# Mutating a minibinder against an ArsR family regulator

The target was an ArsR family transcriptional regulator from Anaerolineae.

Target sequence: MTISKEEAKAISELMIAKRKEHVETAKAAQQLVKENNAIRRKLKKALKSGPHTIPQLAEETGMETVDVLWHIAAMEKYGAVIEVGMDEDEEYYTYSLAKGVKK

Starting binder sequence: MRELLEKLANMPVNKEIREIIAAFIMFQKALLLSGLFSKEEVKEITEEAKEETEEKLKEIIEKEQ

Structure prediction before any mutation:
């Protein structure tokens, strides 16, 4: 099976457009990672003083509790944060920086 | 998704719930960083994964009530 010169040109133009779309998606992903790292650094700073609940982290950082929950779940999966207990009223889990995290 | 997370914020968020949230977060990040999909394809795939994640979270919340 052969393709015409007109078909080859159209395929080339389509592939160029596809590459541009994929580059923009990858660039957006890198920007998202950068923004998330900045937010997570704020949470790590708060956790340096000891264990915190999600509401305590929200209060200390000025973040909404849902955003704290979101980032804490991610940080726990990456191994940066661990669950260490519950608060005095046993309403909320407390989280600490994982041992050996340098930041 | 945000409305559901607000309900979770008013209760102890156990490890099972946190792992489901983390799985969705890691999936979305991997999808974006792969560079294999257009912006619109990422949006469609993410919506499907979001719906599946919401179903799992609702099941856990119903079980705890």
């Amino acid at each position: 099976m052969t393709i015409s010169k007109e078909e080859a040109k159209a395929i080339s133009e389509l592939m160029i457009a596809k590459r541009k779309e994929h580059v923009e998606t990858a660039k957006a992903a890198q920007q998202l990672v950068k923004e998330n790292n900045a937010i997570r650094r704020k949470l790590k700073k708060a956790l340096k003083s000891g264990p915190h609940t999600i509401p305590q982290l929200a209060e200390e950082t000025g973040m909404e509790t849902v955003d704290v929950l979101w980032h804490i779940a991610a940080m726990e999966k990456y191994g940066a944060v661990i669950e260490v207990g519950m608060d005095e009223d046993e309403e909320y889990y407390t989280y600490s920086l994982a041992k050996g995290v340098k930041k | 998704m945000r409305e559901l997370l607000e309900k979770l914020a008013n209760m102890p968020v156990n490890k099972e719930i946190r792992e489901i949230i983390a799985a969705f977060i890691m999936f979305q990040k991997a999808l974006l960083l792969s560079g294999l999909f257009s912006k619109e394809e990422v949006k469609e795939i993410t919506e499907e994964a979001k719906e599946e994640t919401e179903e799992k979270l609702k099941e856990i919340i119903e079980k705890e009530q």

All structures and shifts in binding were computed predictions, and none was checked by experiment.

## Candidate 1: K39L

Binder K39, in helix 3, made a backbone hydrogen bond to target T25. With leucine there, the design was predicted to bind more tightly and became the running best. L39 kept the bond and packed against target E24 and T25, while binder P12 gained contact with target E91. A nonpolar side chain probably settled better against this helix.

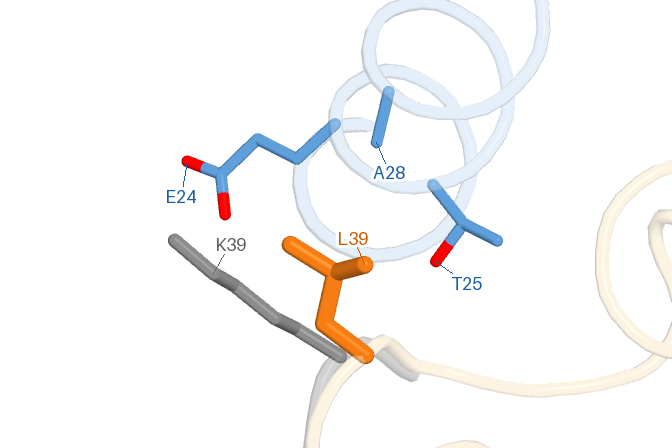
K39L beside target E24, T25 and A28, with the old side chain gray, the new one orange and target residues blue. Only one of the repeated predictions is pictured each time, with dashes for its possible hydrogen bonds; some don't hold up in repeat predictions, and the text doesn't count them.

## Candidate 2: I25V, Q28M, L36F

Binder I25, in helix 2, packed against target W70 and A74, while Q28 grazed target W70 and L36 grazed target H22. The candidate came out behind in the prediction and was dropped. V25 lost A74, M28 stayed marginal and F36 had no lasting contact. Shortening isoleucine may have loosened the packing, though that mutation was never tested alone.

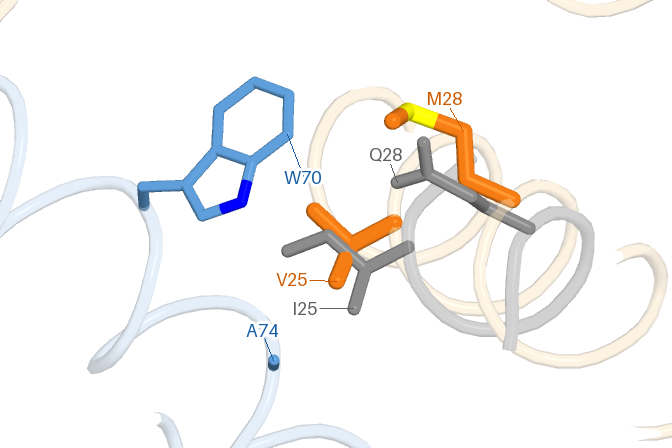
I25V and Q28M beside target W70 and A74.

## Candidate 3: A22G, K29A

In binder helix 2, A22 rested on target K77, and K29 lightly touched target V33 and Y78. Predicted binding was about the same, so the running best stood. G22 only brushed target A73 and K77, as binder A29 did target Y78, suggesting that neither original side chain contributed much.

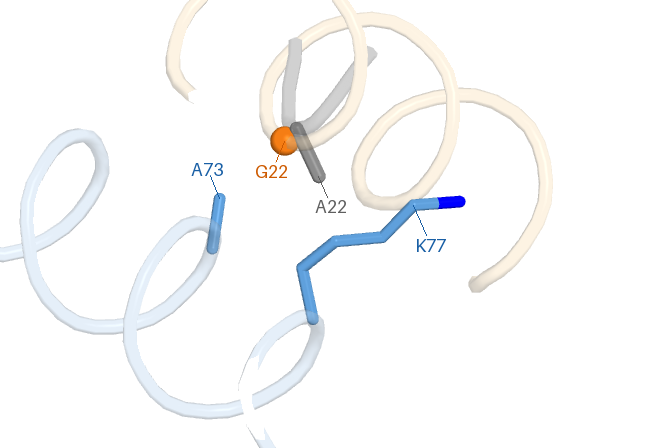
A22G beside target A73 and K77.

## Candidate 4: M26D, L32H, L39S

Binder M26 lay against target K77 and Y78, binder L32 against target A29, and binder L39 against target E24 and T25. This variant was predicted to bind far more weakly and was discarded. It could not be placed reliably on the target. Making three nonpolar contacts polar or charged probably removed important packing, but their individual shares were unresolved.

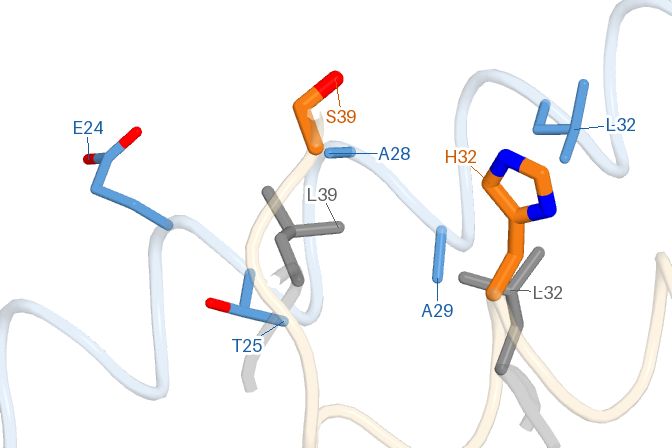
L32H and L39S beside target E24, T25, A28, A29 and L32.

## Candidate 5: R18Y

Binder R18, in helix 2, formed salt bridges with target E76 and E83 and a hydrogen bond with Y95, also packing against E76 and Y95. Tyrosine came out far behind in the prediction and was not kept. No dependable binding arrangement emerged, plausibly because a neutral ring could not replace arginine's positive charge between two carboxylates.

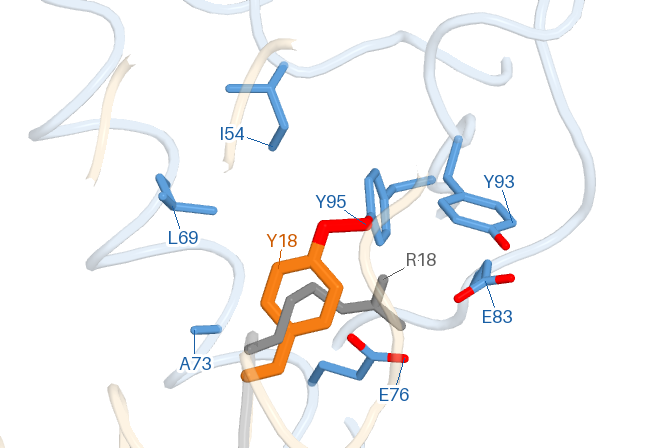
R18Y among target residues including E76, E83 and Y95.

## Candidate 6: P12K

P12, in the binder's first loop, packed against target E91 and Y93. Lysine left predicted binding essentially unchanged, and the running best stayed. K12 lay against target M86 and Y93, apparently trading one contact for another of similar worth.

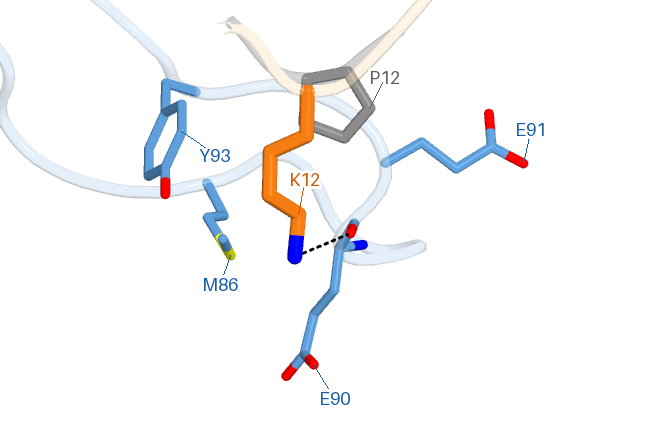
P12K beside target M86, E90, E91 and Y93.

## Candidate 7: R18M, I21S, Q28L

Binder R18 engaged target E76, E83 and Y95, I21 sat against target L69, W70 and A73, and Q28 grazed W70. The prediction put this candidate far behind, and it was set aside. Its position on the target was uncertain. Methionine lacked arginine's charge and serine lacked isoleucine's nonpolar bulk, so either loss could have mattered.

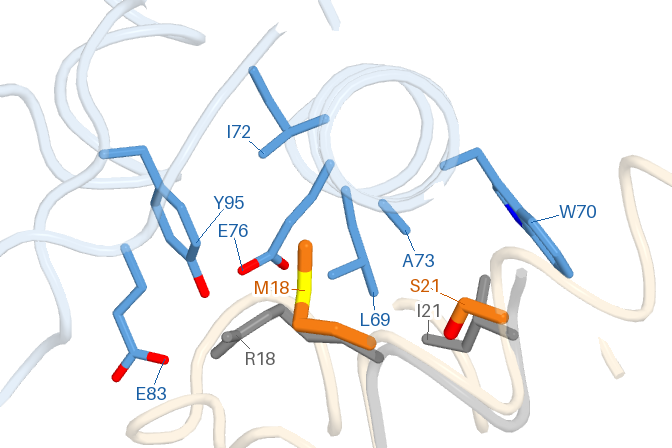
R18M and I21S near target L69, W70, A73, E76, E83 and Y95.

## Candidate 8: A22G

Binder A22, which rested on target K77, was now mutated alone. The design came out level in the prediction and did not replace the running best. G22 only skimmed target A73 and K77, while binder E19 gained a salt bridge to K77 that may have offset the lost packing.

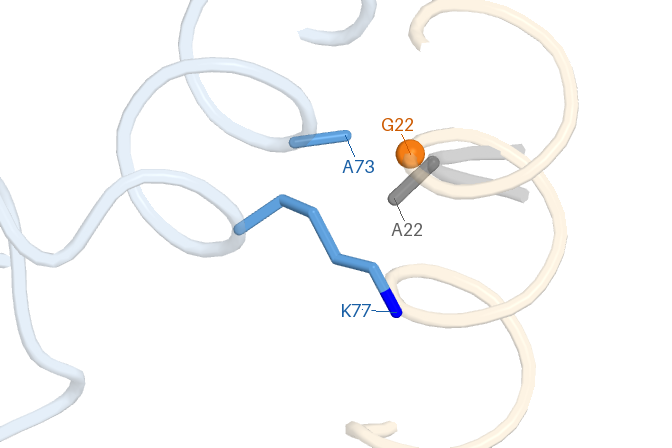
A22G with target A73 and K77.

## Candidate 9: P12H, K29E, G35N

Binder P12 packed against target E91 and Y93, K29 brushed target V33 and Y78, and G35 made a backbone hydrogen bond to target H22. Predicted binding hardly moved, and the mutations were left out.

H12 packed against target E91 and hydrogen-bonded to its backbone. E29 formed hydrogen bonds with target N36 and Y78 and a salt bridge with R40. N35 kept the backbone bond, and binder A22 gained contact with target A73. The new polar bonds may only have repaid the cost of displacing water.

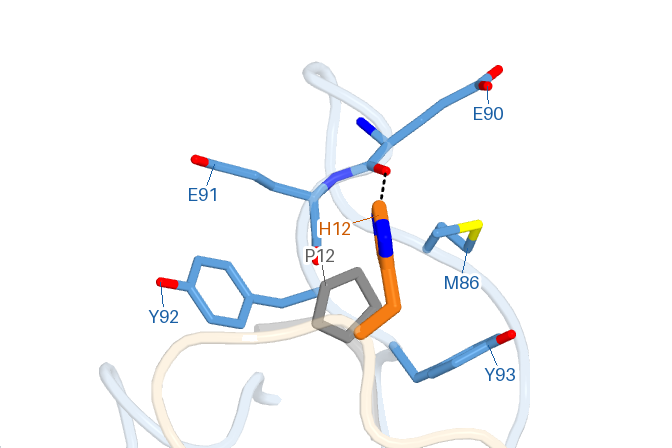
P12H beside target M86, E90, E91, Y92 and Y93.

## Candidate 10: M11Q, P12K

In the binder's first loop, M11 grazed target E91 and Y92, and P12 lay against target E91 and Y93. The double mutant came out ahead in the prediction and became the running best.

Q11 remained peripheral, but K12 packed against target M86, E91 and Y93 and shared a backbone-to-backbone hydrogen bond with E91. Binder A9 gained contact with target L69, and binder N10 gained a hydrogen bond to target T65 and a backbone one to Y92. Since P12K alone had been neutral, M11Q or the pairing probably helped the loop settle.

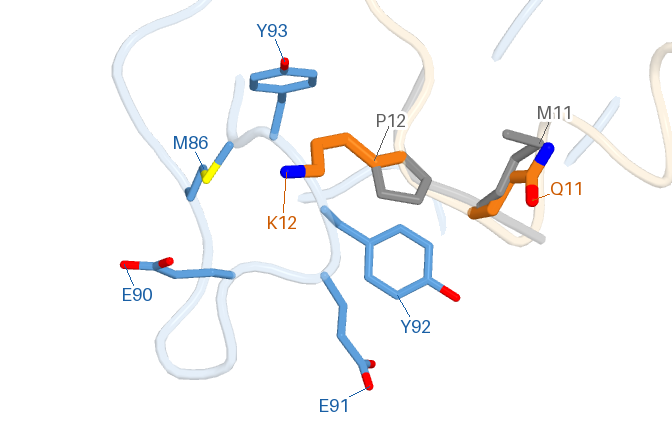
M11Q and P12K beside target M86, E90, E91, Y92 and Y93.

## Candidate 11: E6K, A22G, E55K

Binder E6, in helix 1, packed against target V66 near the likewise negative E64. A22 touched target A73 and K77, while E55, in helix 3, had no lasting target contact. The combination was predicted to bind more tightly, and all three mutations were carried forward.

K6 kept the V66 contact, G22 made only glancing contacts, K55 stayed off the interface, and binder K29 lost a hydrogen bond to target Y78. Relief of repulsion near E64 was a plausible cause, although E6K was not isolated.

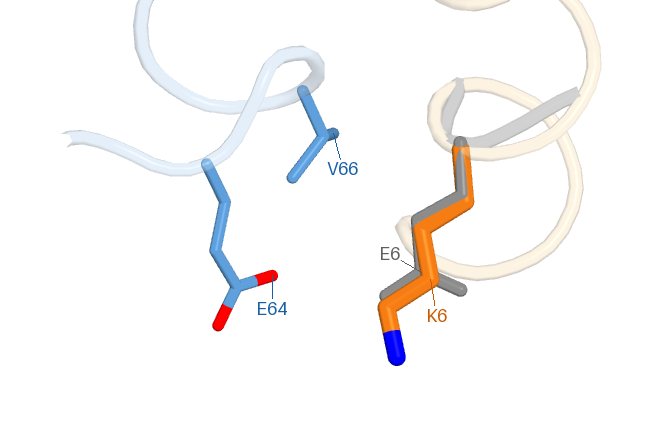
E6K beside target E64 and V66.

## Candidate 12: N10D, L32Y, F37E

Binder N10 hydrogen-bonded to target T65 and Y92, binder L32 brushed target T25, A29 and L32, and the backbone of binder F37 bonded to T25. The variant was predicted to bind more weakly and was dropped. D10 kept only the backbone bond to Y92, Y32 packed against target A28 and A29, and E37 retained its bond. Losing the T65 bond or adding negative charge near an acidic surface may have outweighed the extra packing.

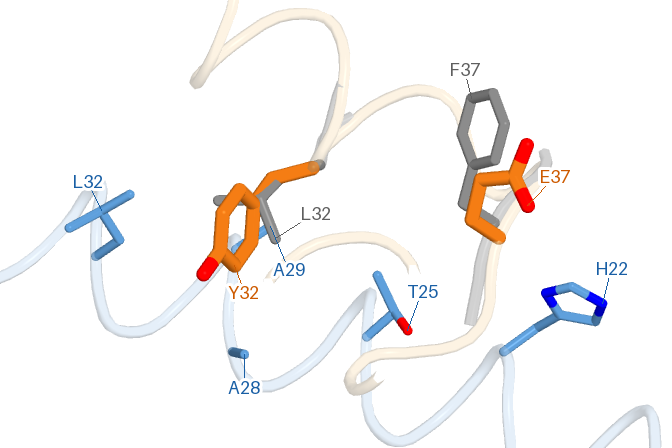
L32Y and F37E beside target H22, T25, A28, A29 and L32.

## Candidate 13: F37K

F37, in the binder's second loop, met target T25 through a backbone hydrogen bond. Lysine tied with the running best in the prediction and was not adopted. The bond persisted, suggesting that the main chain mattered more here than the ring.

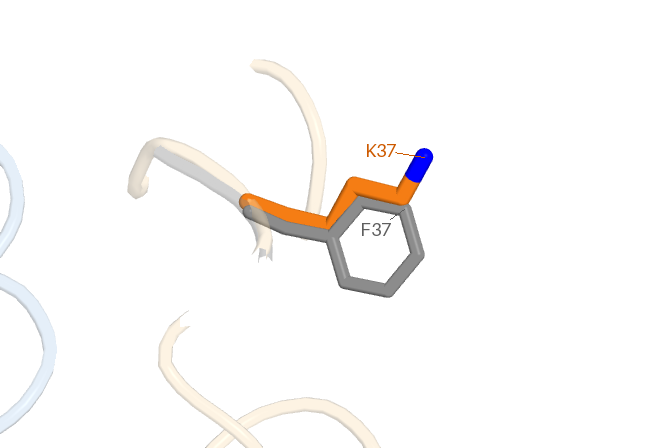
F37K, with no target residue near enough to draw.

## Candidate 14: K15R

Binder K15, early in helix 2, had no consistent contact with the target. Arginine came out far behind in the prediction and was discarded. R15 packed against target E83 and formed a salt bridge with it, so the contacts did not explain the result. Competition with binder R18 for E83 was one untested possibility.

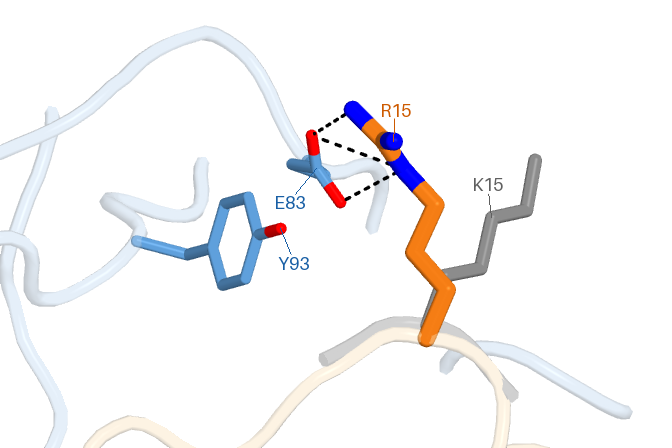
K15R beside target E83 and Y93.

## Candidate 15: R18H

Histidine replaced binder R18, the partner of target E76, E83 and Y95. The design was predicted to bind far more weakly, so arginine stayed. No trustworthy complex was obtained. Being shorter and mostly uncharged, histidine probably could not span the two glutamates.

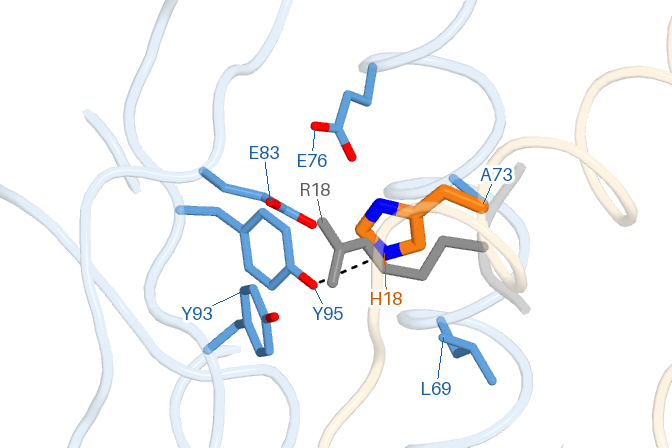
R18H among target residues including E76, E83 and Y95.

## Candidate 16: A9M, R18N, E19R

Binder A9 packed against target T65 and L69, R18 held target E76, E83 and Y95, and E19 formed a salt bridge with target K77. This set came out far behind in the prediction and was rejected. Its contacts could not be assigned reliably. Losing R18 was the likeliest cause given the single mutants, though crowding at position 9 or repulsion between R19 and K77 could have contributed.

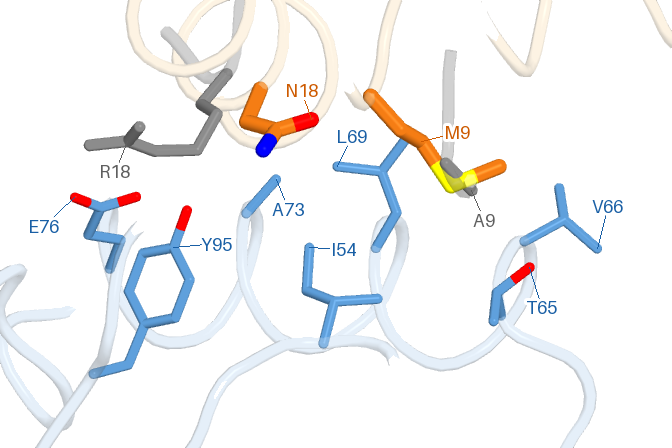
A9M and R18N, overlaid on the earlier design's pose, near target T65, L69, E76 and Y95.

## Candidate 17: I20V, K50E, I61M

Binder I20, in helix 2, and K50 and I61, in helix 3, made no sustained contact with the target. The candidate was predicted to bind more tightly and became the running best. The new residues also stayed clear of the target, so the contacts offered no explanation. An effect on the binder's own fold was possible.

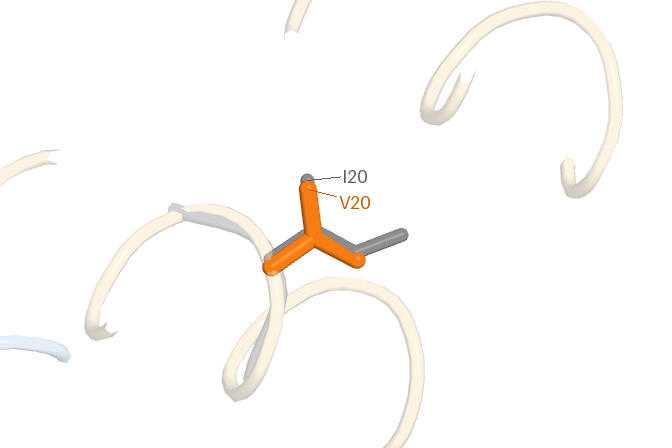
I20V, with no target residue near enough to draw.

## The final design

Candidate 17 was the overall best, carrying E6K, M11Q, P12K, I20V, A22G, K39L, K50E, E55K and I61M. It came out far ahead of the starting design in the prediction, with a confidently modelled interface.

Final binder sequence: MRELLKKLANQKVNKEIREVIGAFIMFQKALLLSGLFSLEEVKEITEEAEEETEKKLKEIMEKEQ

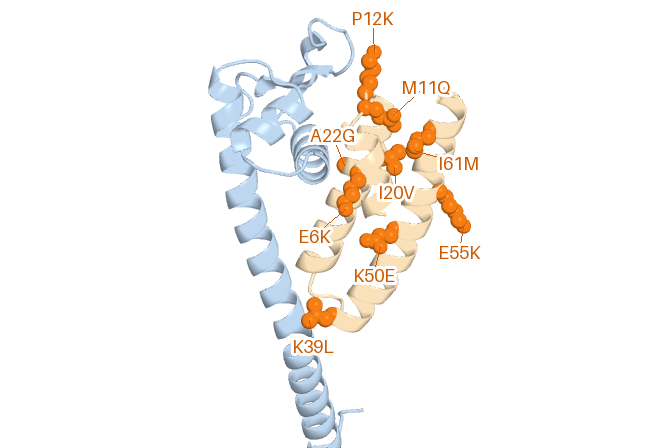
The final complex, with the target pale blue, the binder pale orange and side chains that differ from the start as orange spheres.

## What this target wants from a binder

The predictions most clearly favored arginine at binder position 18, facing target E76, E83 and Y95. Every candidate that replaced it fell far behind.

They also favored nonpolar packing. Binder I21, F24, I25 and M26 covered the target helix from L69 to Y78, binder L32 and L33 met target A29, and binder L39 lay against target E24 and T25. Of these, only L39 was tested alone.

Near the target's acidic residues, the favored binder carried positive charge: R2 paired with target E64 and D67, K6 sat on V66, and K12, alongside binder Q11, lay against target E91. Binder N10 supplied a hydrogen bond to target T65, while binder positions 35 and 37 bonded through their backbones and tolerated some substitution.

The predictions argued against replacing binder R18 or placing arginine at 15. More tentatively, since these mutations came in groups, they disfavored smaller or polar residues in the nonpolar patches and acidic residues at 10 and 37. Extra hydrogen bonds or salt bridges did not by themselves ensure tighter predicted binding.